# Mutating an antibody Fv against a Niabella excisionase

The target is an excisionase from Niabella: MNPAKPYTLVMIPAEEWQALKDQLQQIREELRHQREQYKEPGITADYILASVFMKAVDIKKSKLYELIAENKIKTVKKSRHLYVLATEVKRYFTDPDIR

The starting binder is an antibody Fv: VH: EVKLVESGEGLVKPGGSLKLSCAASGFTFSTYFMSWVRQTPEKRLDWVAYIGYDEGVEYYADTVKGRFTISRDNARNTLYLQMSSLKSEDTAMYYCTRDTNLPGDTFIYVWGTGTTVTVSS VL: DIVMTQSQKFMSTSVGDRVSVTCKASQNVKNRVAWYQQKSGQSPKVVIYSASTRFSGVPDRFTGSGSGTDFTLTISNVQSEDLAEYFCHQYGSIPRTFGGGTKLEIK

Co-folded model of the target and the binder:
């Protein structure tokens, strides 16, 4: 933790927290599957498909594009696919500046 | 080489309509956000609208919301701006612009050559 | 909306001098600021992005600095080809907004 920045506590109902953990496990499985089936040059293992990100944080395309346009999440666009840095899933729920 | 070439310039009366086009070449059009930016006769730059990688995700400046529609045709590498209910303050040079595709950053990277819209009675 | 203010509309200088163009944001935009150069009859071209990162091919004499609300474009060893209007631009908040411009004149 940065000692100059106070902790931000995010309150999530228990049932939503459990659903998030289940979705994070599913994302890990989909990421592994993605690496086995399709590899684009320049995409590291640290990235997930935007469709996986949107499902994990429960947002639609319009919100995702807003986050991109405001430079709030790290993404990369290659040919036919949009990728989001995988750590952005956790940051979406824990960093008040992203929302 | 990256090129953005606007067309559809016109002189129209207040309340009129005009459609601008921007032909894109030299890059993979569908992997970039695209915008329209205008420059008034006083040289002030105003951002007008953006569109995401495909149709259906658009954003408009308040001054044009409800009057202008941004759209794109990824198969034809073309960006559009449909303008209606035009006002004298819409008089400007209209630029087609391309944002970057850098991770974590979207800023205007490339500007087109511009096309002039004049709204006058 | 975030207002970007360039308080000097005109600046005069001589070849070889050092000039600084300032820009103030009405709200914190972190480092999400770009600087554009526009020569007469031409489209704007990016010279600096992320407040301080020089765009590819831009001479070393162009330097960007600042963060948060106060930003500066510095041109050292000014050349005659630097005659242009300079605009700051924030892209950290929608709507994206531009400064009013600073026209650099060479004596």
């Amino acid at each position: 933790m940065n000692p100059a920045k106070p902790y931000t506590l995010v309150m999530i109902p228990a049932e939503e927290w459990q659903a998030l953990k289940d979705q994070l496990q599913q994302i890990r499985e989909e990421l592994r599957h993605q690496r086995e089936q399709y590899k684009e040059p320049g995409i590291t293992a640290d990235y997930i498909l935007a469709s996986v990100f949107m499902k994990a944080v429960d947002i639609k395309k319009s919100k995702l594009y807003e986050l991109i346009a405001e430079n709030k999440i790290k993404t990369v666009k290659k040919s036919r696919h949009l990728y989001v840095l995988a750590t952005e899933v956790k940051r979406y729920f824990t960093d008040p500046d992203i929302r | 080489e990256v090129k953005l070439v606007e067309s559809g310039e016109g002189l129209v009366k207040p309340g009129g309509s005009l459609k601008l086009s921007c032909a894109a070449s030299g890059f993979t059009f569908s992997t970039y956000f695209m915008s329209w930016v205008r420059q008034t006769p006083e040289k002030r730059l105003d951002w007008v609208a953006y569109i995401g990688y495909d149709e259906g995700v658009e954003y408009y400046a308040d001054t044009v919301k409800g009057r202008f529609t941004i759209s794109r045709d990824n198969a034809r590498n073309t960006l559009y701006l449909q303008m209606s209910s035009l006002k004298s303050e819409d008089t400007a040079m209209y630029y087609c612009t391309r944002d970057t595709n850098l991770p974590g950053d979207t800023f205007i990277y490339v500007w087109g050559t511009g096309t002039t819209v004049t709204v006058s009675s | 909306d975030i207002v970007m203010t360039q308080s000097q509309k005109f600046m005069s200088t001589s070849v070889g001098d050092r000039v600084s163009v300032t820009c103030k944001a009405s709200q914190n935009v972190k480092n999400r600021v770009a600087w554009y150069q526009q020569k007469s009859g031409q489209s704007p071209k990016v010279v600096i992005y992320s407040a301080s990162t020089r765009f590819s091919g831009v001479p070393d004499r162009f330097t960007g600095s600042g963060s948060g609300t106060d930003f500066t474009l510095t041109i050292s060893n000014v050349q005659s080809e630097d005659l242009a209007e300079y605009f700051c631009h924030q892209y950290g908040s929608i709507p994206r907004t531009f400064g009013g411009g600073t026209k650099l004149e060479i004596k």

The site spans a target helix bearing Lys61, Ser62, Tyr65, Glu66, Ile68, Ala69 and Glu70, a loop at Asn71, and a strand from Lys74 to Lys77. At the start, CDR-H1 and CDR-H2 cover much of the helix, while CDR-H3, CDR-L1 and CDR-L3 meet around Asn71.

Binder residues are marked VH or VL, and unmarked residues belong to the target. Numbering is sequential along each chain, not by an antibody scheme. Every structure and outcome here comes from computational prediction, and none has been measured in an assay.

## The helix face and the Asn71 loop

What happens when VH p.Tyr53Asp is paired with VL p.Gly92Tyr?

The variant is computed to be unfavorable. In CDR-H2, VH Tyr53 rests against Tyr65, Lys77 and Leu82, whereas VL Gly92 in CDR-L3 only grazes Glu70. Aspartate probably cannot replace the ring's packing, though the added VL bulk may also matter. No reliable pose emerges, and the starting design remains the parent sequence.

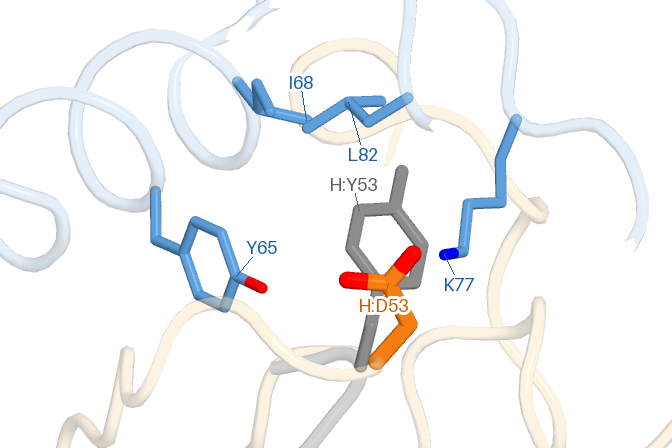
VH p.Tyr53Asp is overlaid on the parent pose, with the old side chain gray, the new one orange, and target Tyr65, Ile68, Lys77 and Leu82 blue. Only one of the repeated predictions is pictured each time, with dashes for its possible hydrogen bonds; the discussion ignores those that don't recur across predictions.

How does the Fv respond to VH p.Ser30Ala with VH p.Asp105Leu?

The modelled interaction gets weaker. VH Ser30 in CDR-H1 hardly reaches Lys77, while VH Asp105 in CDR-H3 hydrogen-bonds to Asn71 through its backbone. Leucine could keep that bond in principle, but may change how the loop sits. The variant cannot be placed with confidence, so the cause stays open.

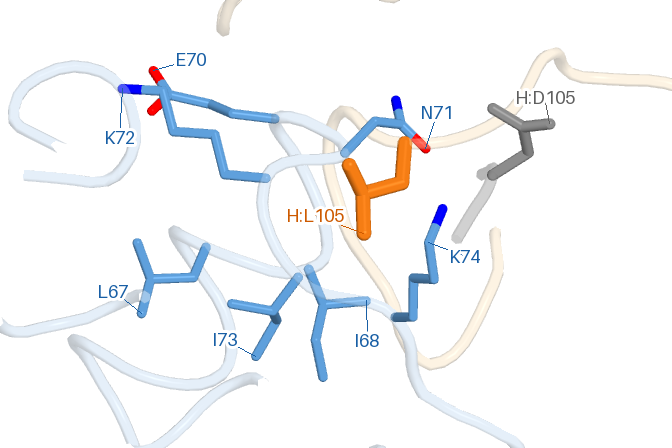
VH p.Asp105Leu is overlaid on the parent pose near target Glu70, Asn71 and Lys72.

What follows from VH p.Thr31Tyr and VH p.Thr106Glu?

This pair is computed to be unfavorable. VH Thr31 lies against Lys77, and VH Thr106 hydrogen-bonds to the Ile68 backbone and, through its own backbone, to Asn71. A large ring or a negative charge may fit these threonine sites poorly, but there is no dependable structure to show which.

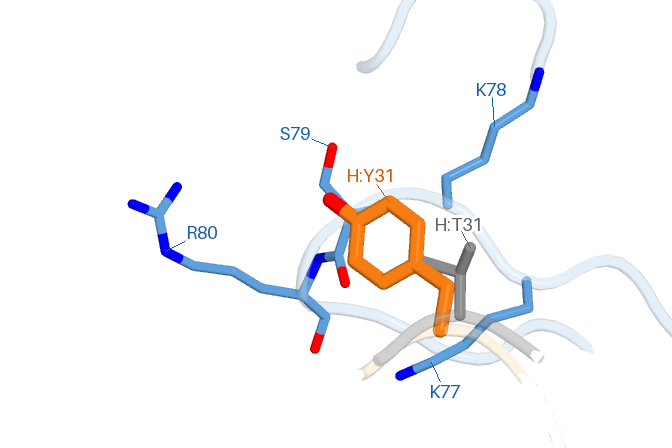
VH p.Thr31Tyr is overlaid on the parent pose beside target Lys77 through Arg80.

What is the effect of VH p.Val57Asn with VL p.Ser93Gly?

The modelled interaction weakens, so the parent sequence is still the starting one. VH Val57 sits against Lys61, Ser62 and Tyr65, and VL Ser93 just brushes Glu70. Asparagine may pack less well on the helix, and glycine may loosen CDR-L3, although the new pose is too uncertain to confirm either idea.

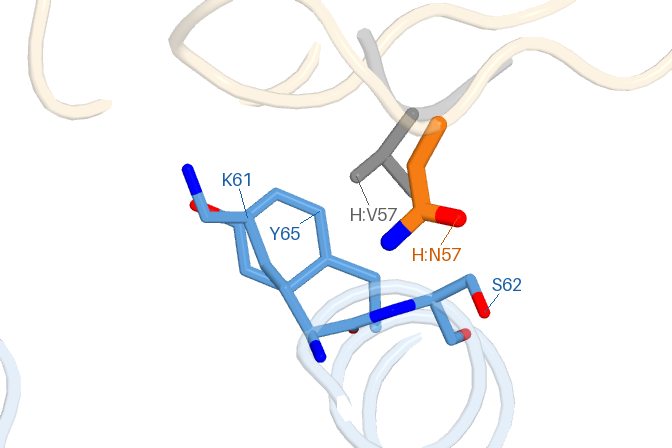
VH p.Val57Asn is overlaid on the parent pose against target Lys61, Ser62 and Tyr65.

How do VH p.Thr106Arg and VL p.Tyr91Val fare together?

The modelled interaction gets much stronger, and this variant becomes the parent sequence. VH Arg106 trades threonine's bond to the Ile68 backbone for packing against that residue, keeps its backbone bond to Asn71, and adds a hydrogen bond to Thr75. Its length seems to let it bridge helix and strand. VL Val91 retains the backbone bond to Asn71 but loses the ring's packing.

Elsewhere, VH Tyr59 gains a bond to the Glu66 backbone, VH Asp105 settles against Asn71, and VL Arg32 forms a salt bridge with Asp97, while VL Arg96 loses its bond to the Ala69 backbone. The gain cannot be assigned to either mutation alone.

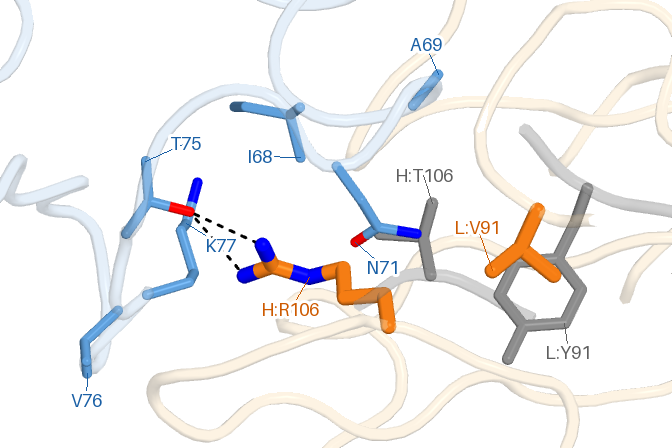
VH p.Thr106Arg and VL p.Tyr91Val are shown with target Ile68, Ala69, Asn71 and Thr75.

## From Lys61 on the helix to Thr75 on the strand

What do VH p.Tyr59Lys and VH p.Leu102Phe do to this parent sequence?

They are computed to be strongly unfavorable. VH Tyr59 bonds to the Glu66 backbone and leans on Ala69, a combination that a flexible lysine may struggle to reproduce. VH Leu102 only skims Thr75, and with no trustworthy pose, the part played by phenylalanine is unclear.

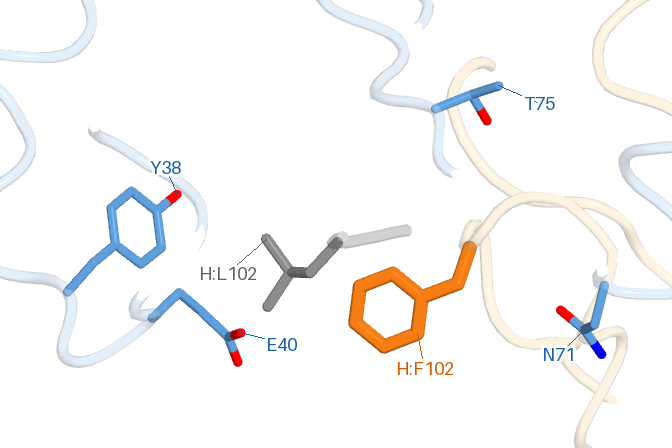
VH p.Leu102Phe is overlaid on the parent pose with target Tyr38, Glu40, Asn71 and Thr75.

What if VH p.Tyr53Gly, VH p.Arg106Tyr and VL p.Val91Tyr come together?

The modelled interaction becomes much weaker, and no clear pose is found. Glycine removes the ring that meets Tyr65, Lys77 and Leu82, and the arginine that reaches Thr75 also goes. Either loss could be costly. The VL mutation restores a starting residue that makes the same backbone bond to Asn71 as valine.

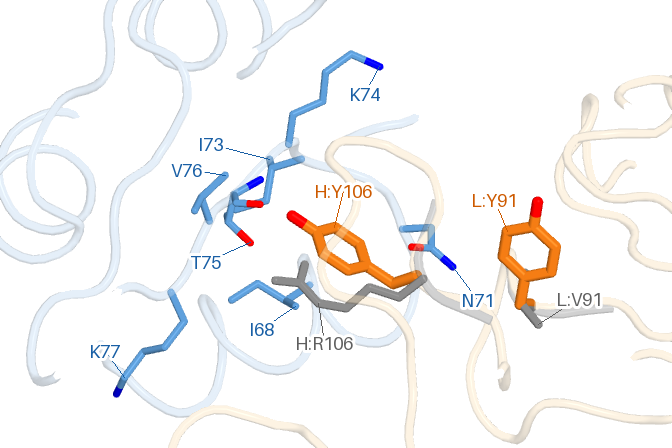
VH p.Arg106Tyr and VL p.Val91Tyr are overlaid on the parent pose near target Ile68, Asn71 and Thr75.

How does VH p.Asp54Tyr with VL p.Ser93Gly compare?

It is computed to be highly unfavorable. VH Asp54 forms a salt bridge with Lys61, which a neutral tyrosine cannot supply. That loss is a plausible cause, but the pose is unresolved, and the glycine near Glu70 has now appeared in two unfavorable variants.

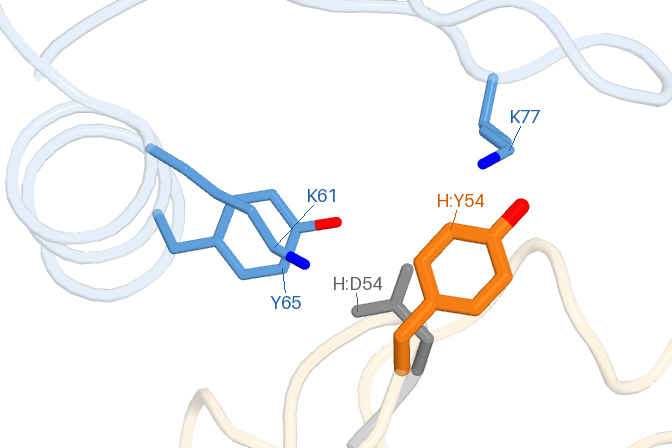
VH p.Asp54Tyr is overlaid on the parent pose beside target Lys61, Tyr65 and Lys77.

What comes of combining VH p.Asp54Val and VH p.Val57Tyr?

The modelled interaction gets far weaker, and the parent sequence stays. Valine at VH 54 removes the charge facing Lys61, while tyrosine at VH 57 enlarges a side chain lying against Lys61 and Tyr65. No convincing pose results, and this variant cannot separate lost charge from added bulk.

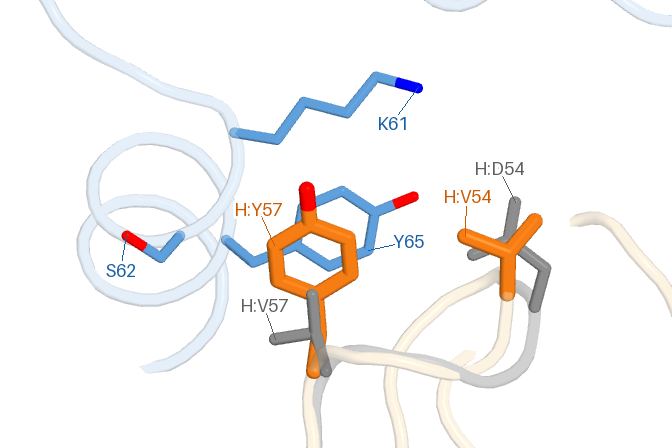
VH p.Val57Tyr and VH p.Asp54Val are shown with target Lys61, Ser62 and Tyr65.

## Around Ala69 and Lys74

What is the result of VL p.Val91Tyr with VL p.Arg96Lys?

The pair is computed to be favorable, and both mutations enter the parent sequence. Where VL Arg96 merely grazes Ala69 and Asn71, lysine hydrogen-bonds to the Ala69 backbone, perhaps because its compact amino group suits the end of the helix. VL Tyr91 keeps the backbone bond to Asn71, so valine is evidently not required.

CDR-H3 adjusts too. VH Pro103 meets Lys74, VH Asp105 exchanges packing for a backbone bond to Asn71, and VH Arg106 leaves Ile68 and adds a bond to the Thr75 backbone. VH Asn101 loses its bond to the Lys77 backbone.

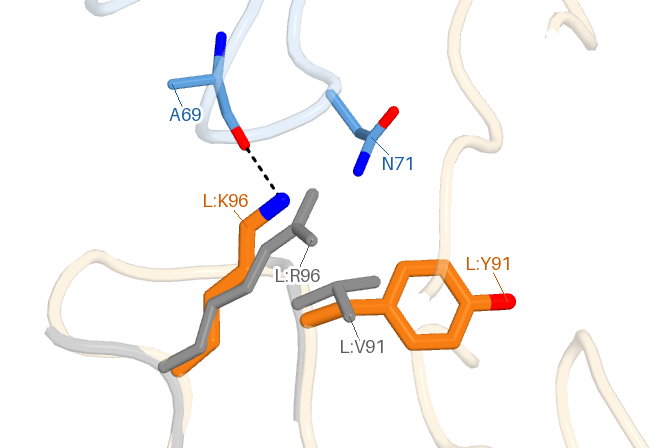
VL p.Val91Tyr and VL p.Arg96Lys are shown with target Ala69 and Asn71.

Where do VH p.Phe33Thr and VH p.Val57Ala lead?

They lead to a much weaker modelled interaction, with no settled pose. VH Phe33 in CDR-H1 covers Tyr65, Ile68 and Ala69, and VH Val57 covers Lys61 and Tyr65. Both replacements are smaller and probably leave the nonpolar face of the helix poorly covered.

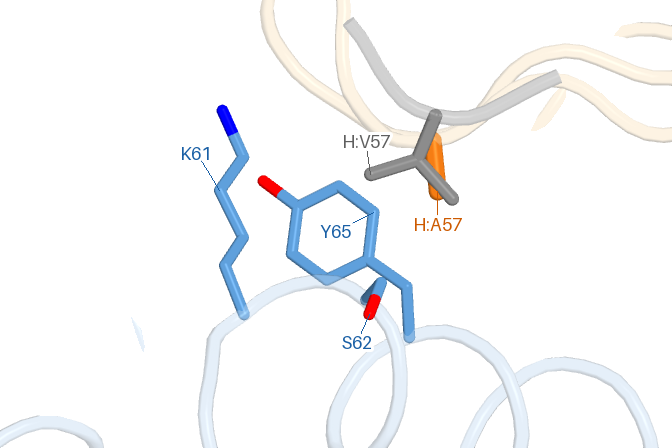
VH p.Val57Ala is overlaid on the parent pose near target Lys61, Ser62 and Tyr65.

What happens when CDR-H3 takes VH p.Pro103Trp, VH p.Gly104Asn and VH p.Arg106His?

The variant is computed to be strongly unfavorable. In a shifted pose, VH Trp103 extends beyond proline's contact with Lys74 to Thr75, Val76 and Leu85, and VH Asn104 presses on Lys74, which glycine only brushes. VL Tyr91 and VL Ile94 gain packing on Asn71 and Glu66, respectively. However, VH His106 keeps only the backbone bond to Asn71. The added packing apparently fails to offset the lost Thr75 bonds or the shift.

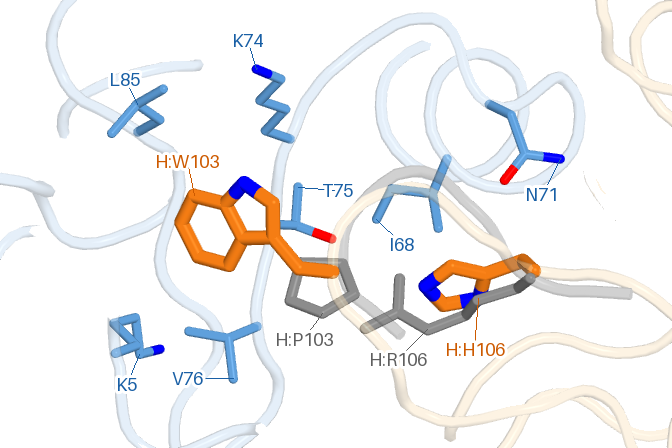
VH p.Pro103Trp and VH p.Arg106His are shown near target Asn71, Lys74, Thr75, Val76 and Leu85, with the old binder overlaid on the new pose.

## CDR-H2 and the surrounding loops

How do VH p.Asp54Glu and VH p.Tyr59Phe affect the complex?

The modelled interaction gets stronger, and both are carried forward. VH Glu54 preserves the salt bridge with Lys61 but drops aspartate's hydrogen bond to Tyr65. VH Phe59 stays on Ala69 and packs against Glu66 instead of bonding to its backbone. The charge and the ring seem to matter more than those hydrogen bonds, though the contacts do not fully explain the gain.

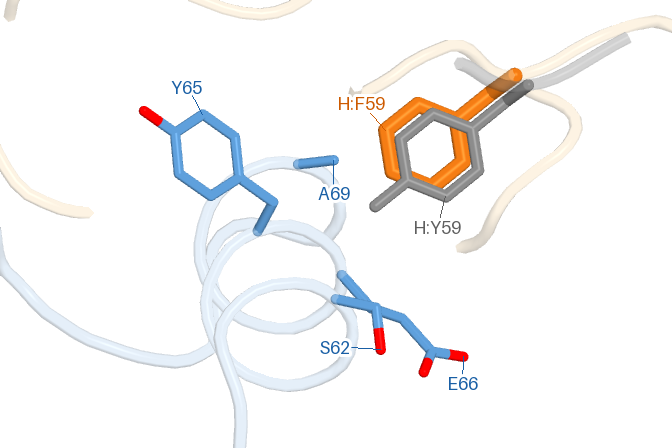
VH p.Tyr59Phe is shown with target Ser62, Tyr65, Glu66 and Ala69.

What about VH p.Val57Tyr alongside VL p.Arg32Lys and VL p.Phe55Ala?

This variant is computed to be favorable and becomes the parent sequence. VH Val57 by now rests only on Tyr65, whereas tyrosine spans Lys61, Ser62 and Tyr65. VL Lys32 stays against Asn71 without arginine's bond to its backbone, and VL 55 in CDR-L2 makes no lasting contact either way. No mutation is isolated, but the result suggests that the earlier setback with VH Tyr57 owes more to losing the acid at VH 54.

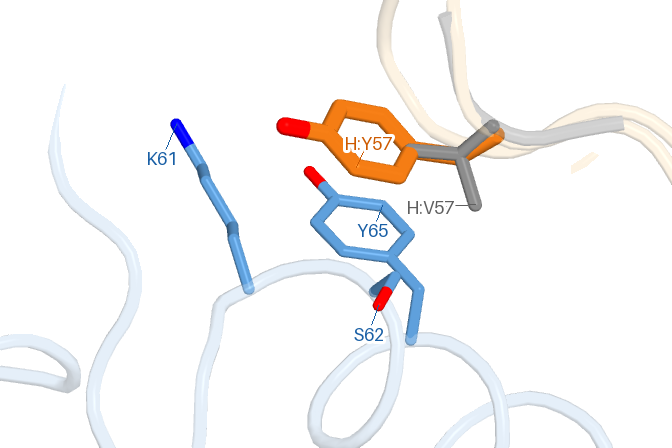
VH p.Val57Tyr is shown against target Lys61, Ser62 and Tyr65.

What follows if VH p.Glu54Asp and VH p.Arg106Thr restore two starting residues?

The modelled interaction weakens sharply. VH Asp54 keeps the Lys61 salt bridge and adds contacts with Tyr65, while VH Thr106 bonds to Asn71 but no longer to Thr75. VH Tyr57 slides from Lys61 and Ser62 toward Glu66 and Ala69, VH Phe59 leaves Tyr65, and VH Pro103 meets Thr75. Since aspartate serves in earlier favorable variants, losing arginine is the likelier cause, though the rearrangement may contribute.

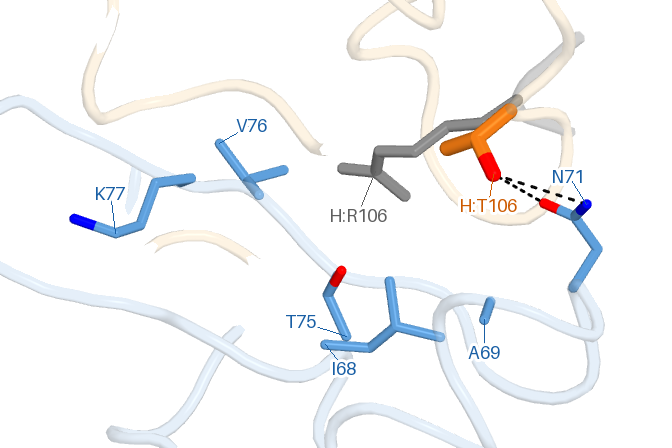
VH p.Arg106Thr is shown with target Ile68, Asn71 and Thr75.

How does the design fare with VH p.Tyr57Phe and VH p.Gly104Ser?

The modelled interaction is essentially unchanged, so the parent sequence is kept. Phenylalanine covers Lys61, Ser62 and Tyr65 as tyrosine does, suggesting that the hydroxyl is dispensable. VH Ser104 makes fuller contact with Lys74 than glycine, and VH Pro103 gains a backbone-to-backbone bond with Thr75, without net benefit.

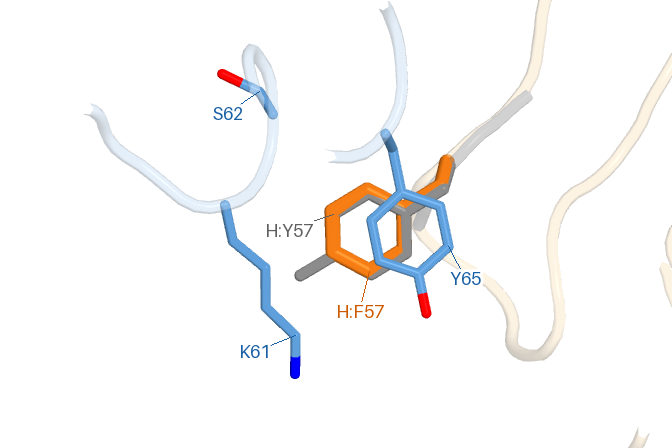
VH p.Tyr57Phe is shown beside target Lys61, Ser62 and Tyr65.

What do VH p.Tyr53Ser and VL p.Lys30Asn bring?

They are computed to be highly unfavorable, and neither is kept. Serine hydrogen-bonds to Lys77 but gives up the ring's packing against Tyr65, Lys77 and Leu82. In CDR-L1, asparagine scarcely reaches Asp97, with which lysine packs and forms a salt bridge. VH Glu54 also loses its Lys61 salt bridge, and VH Phe33 comes off Ala69. Lost packing and lost charge pairing may both contribute.

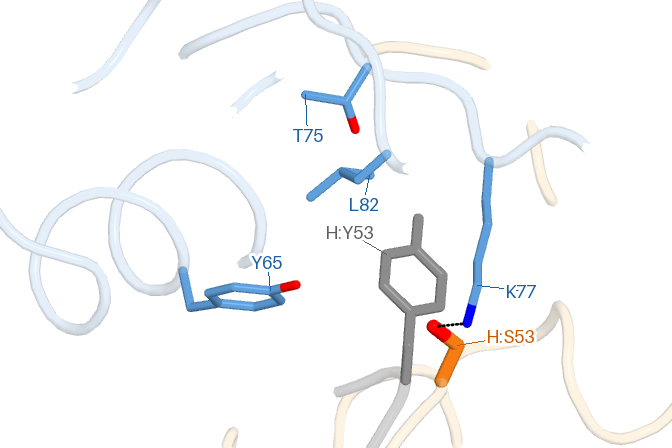
VH p.Tyr53Ser is shown with target Tyr65, Thr75, Lys77 and Leu82.

## The whole interface

The best design carries p.Asp54Glu, p.Val57Tyr, p.Tyr59Phe and p.Thr106Arg in VH, and p.Arg32Lys, p.Phe55Ala and p.Arg96Lys in VL. Its interface is predicted with confidence, and its modelled interaction is much stronger than at the start.

Its sequence is: VH: EVKLVESGEGLVKPGGSLKLSCAASGFTFSTYFMSWVRQTPEKRLDWVAYIGYEEGYEFYADTVKGRFTISRDNARNTLYLQMSSLKSEDTAMYYCTRDTNLPGDRFIYVWGTGTTVTVSS VL: DIVMTQSQKFMSTSVGDRVSVTCKASQNVKNKVAWYQQKSGQSPKVVIYSASTRASGVPDRFTGSGSGTDFTLTISNVQSEDLAEYFCHQYGSIPKTFGGGTKLEIK

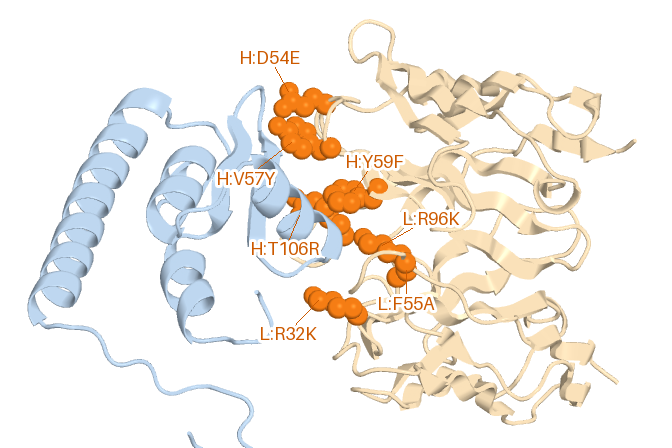
The final complex shows the target in pale blue and the binder in pale orange, with side chains that differ from the start as orange spheres.

Along the target helix, the predictions favor aromatic cover: VH Phe33 over Tyr65, Ile68 and Ala69, VH Tyr53 among Tyr65, Lys77 and Leu82, tyrosine or phenylalanine at VH 57, and VH Tyr50 and VH Phe59 by Ala69. They also favor complementary charges, with an acid at VH 54 facing Lys61 and VL Lys30 facing Asp97.

At the loop and strand, the favored designs use a long hydrogen-bond donor, VH Arg106, to reach Thr75. Backbone bonds from VH 105, VH 106 and VL 91 hold Asn71, and VL Lys96 bonds to the Ala69 backbone.

The predictions argue against shrinking the rings at VH 33 and VH 53, neutralizing VH 54, or giving up VH Arg106, even with more bulk elsewhere in CDR-H3. Because every variant combines mutations, these preferences for single positions remain inferences.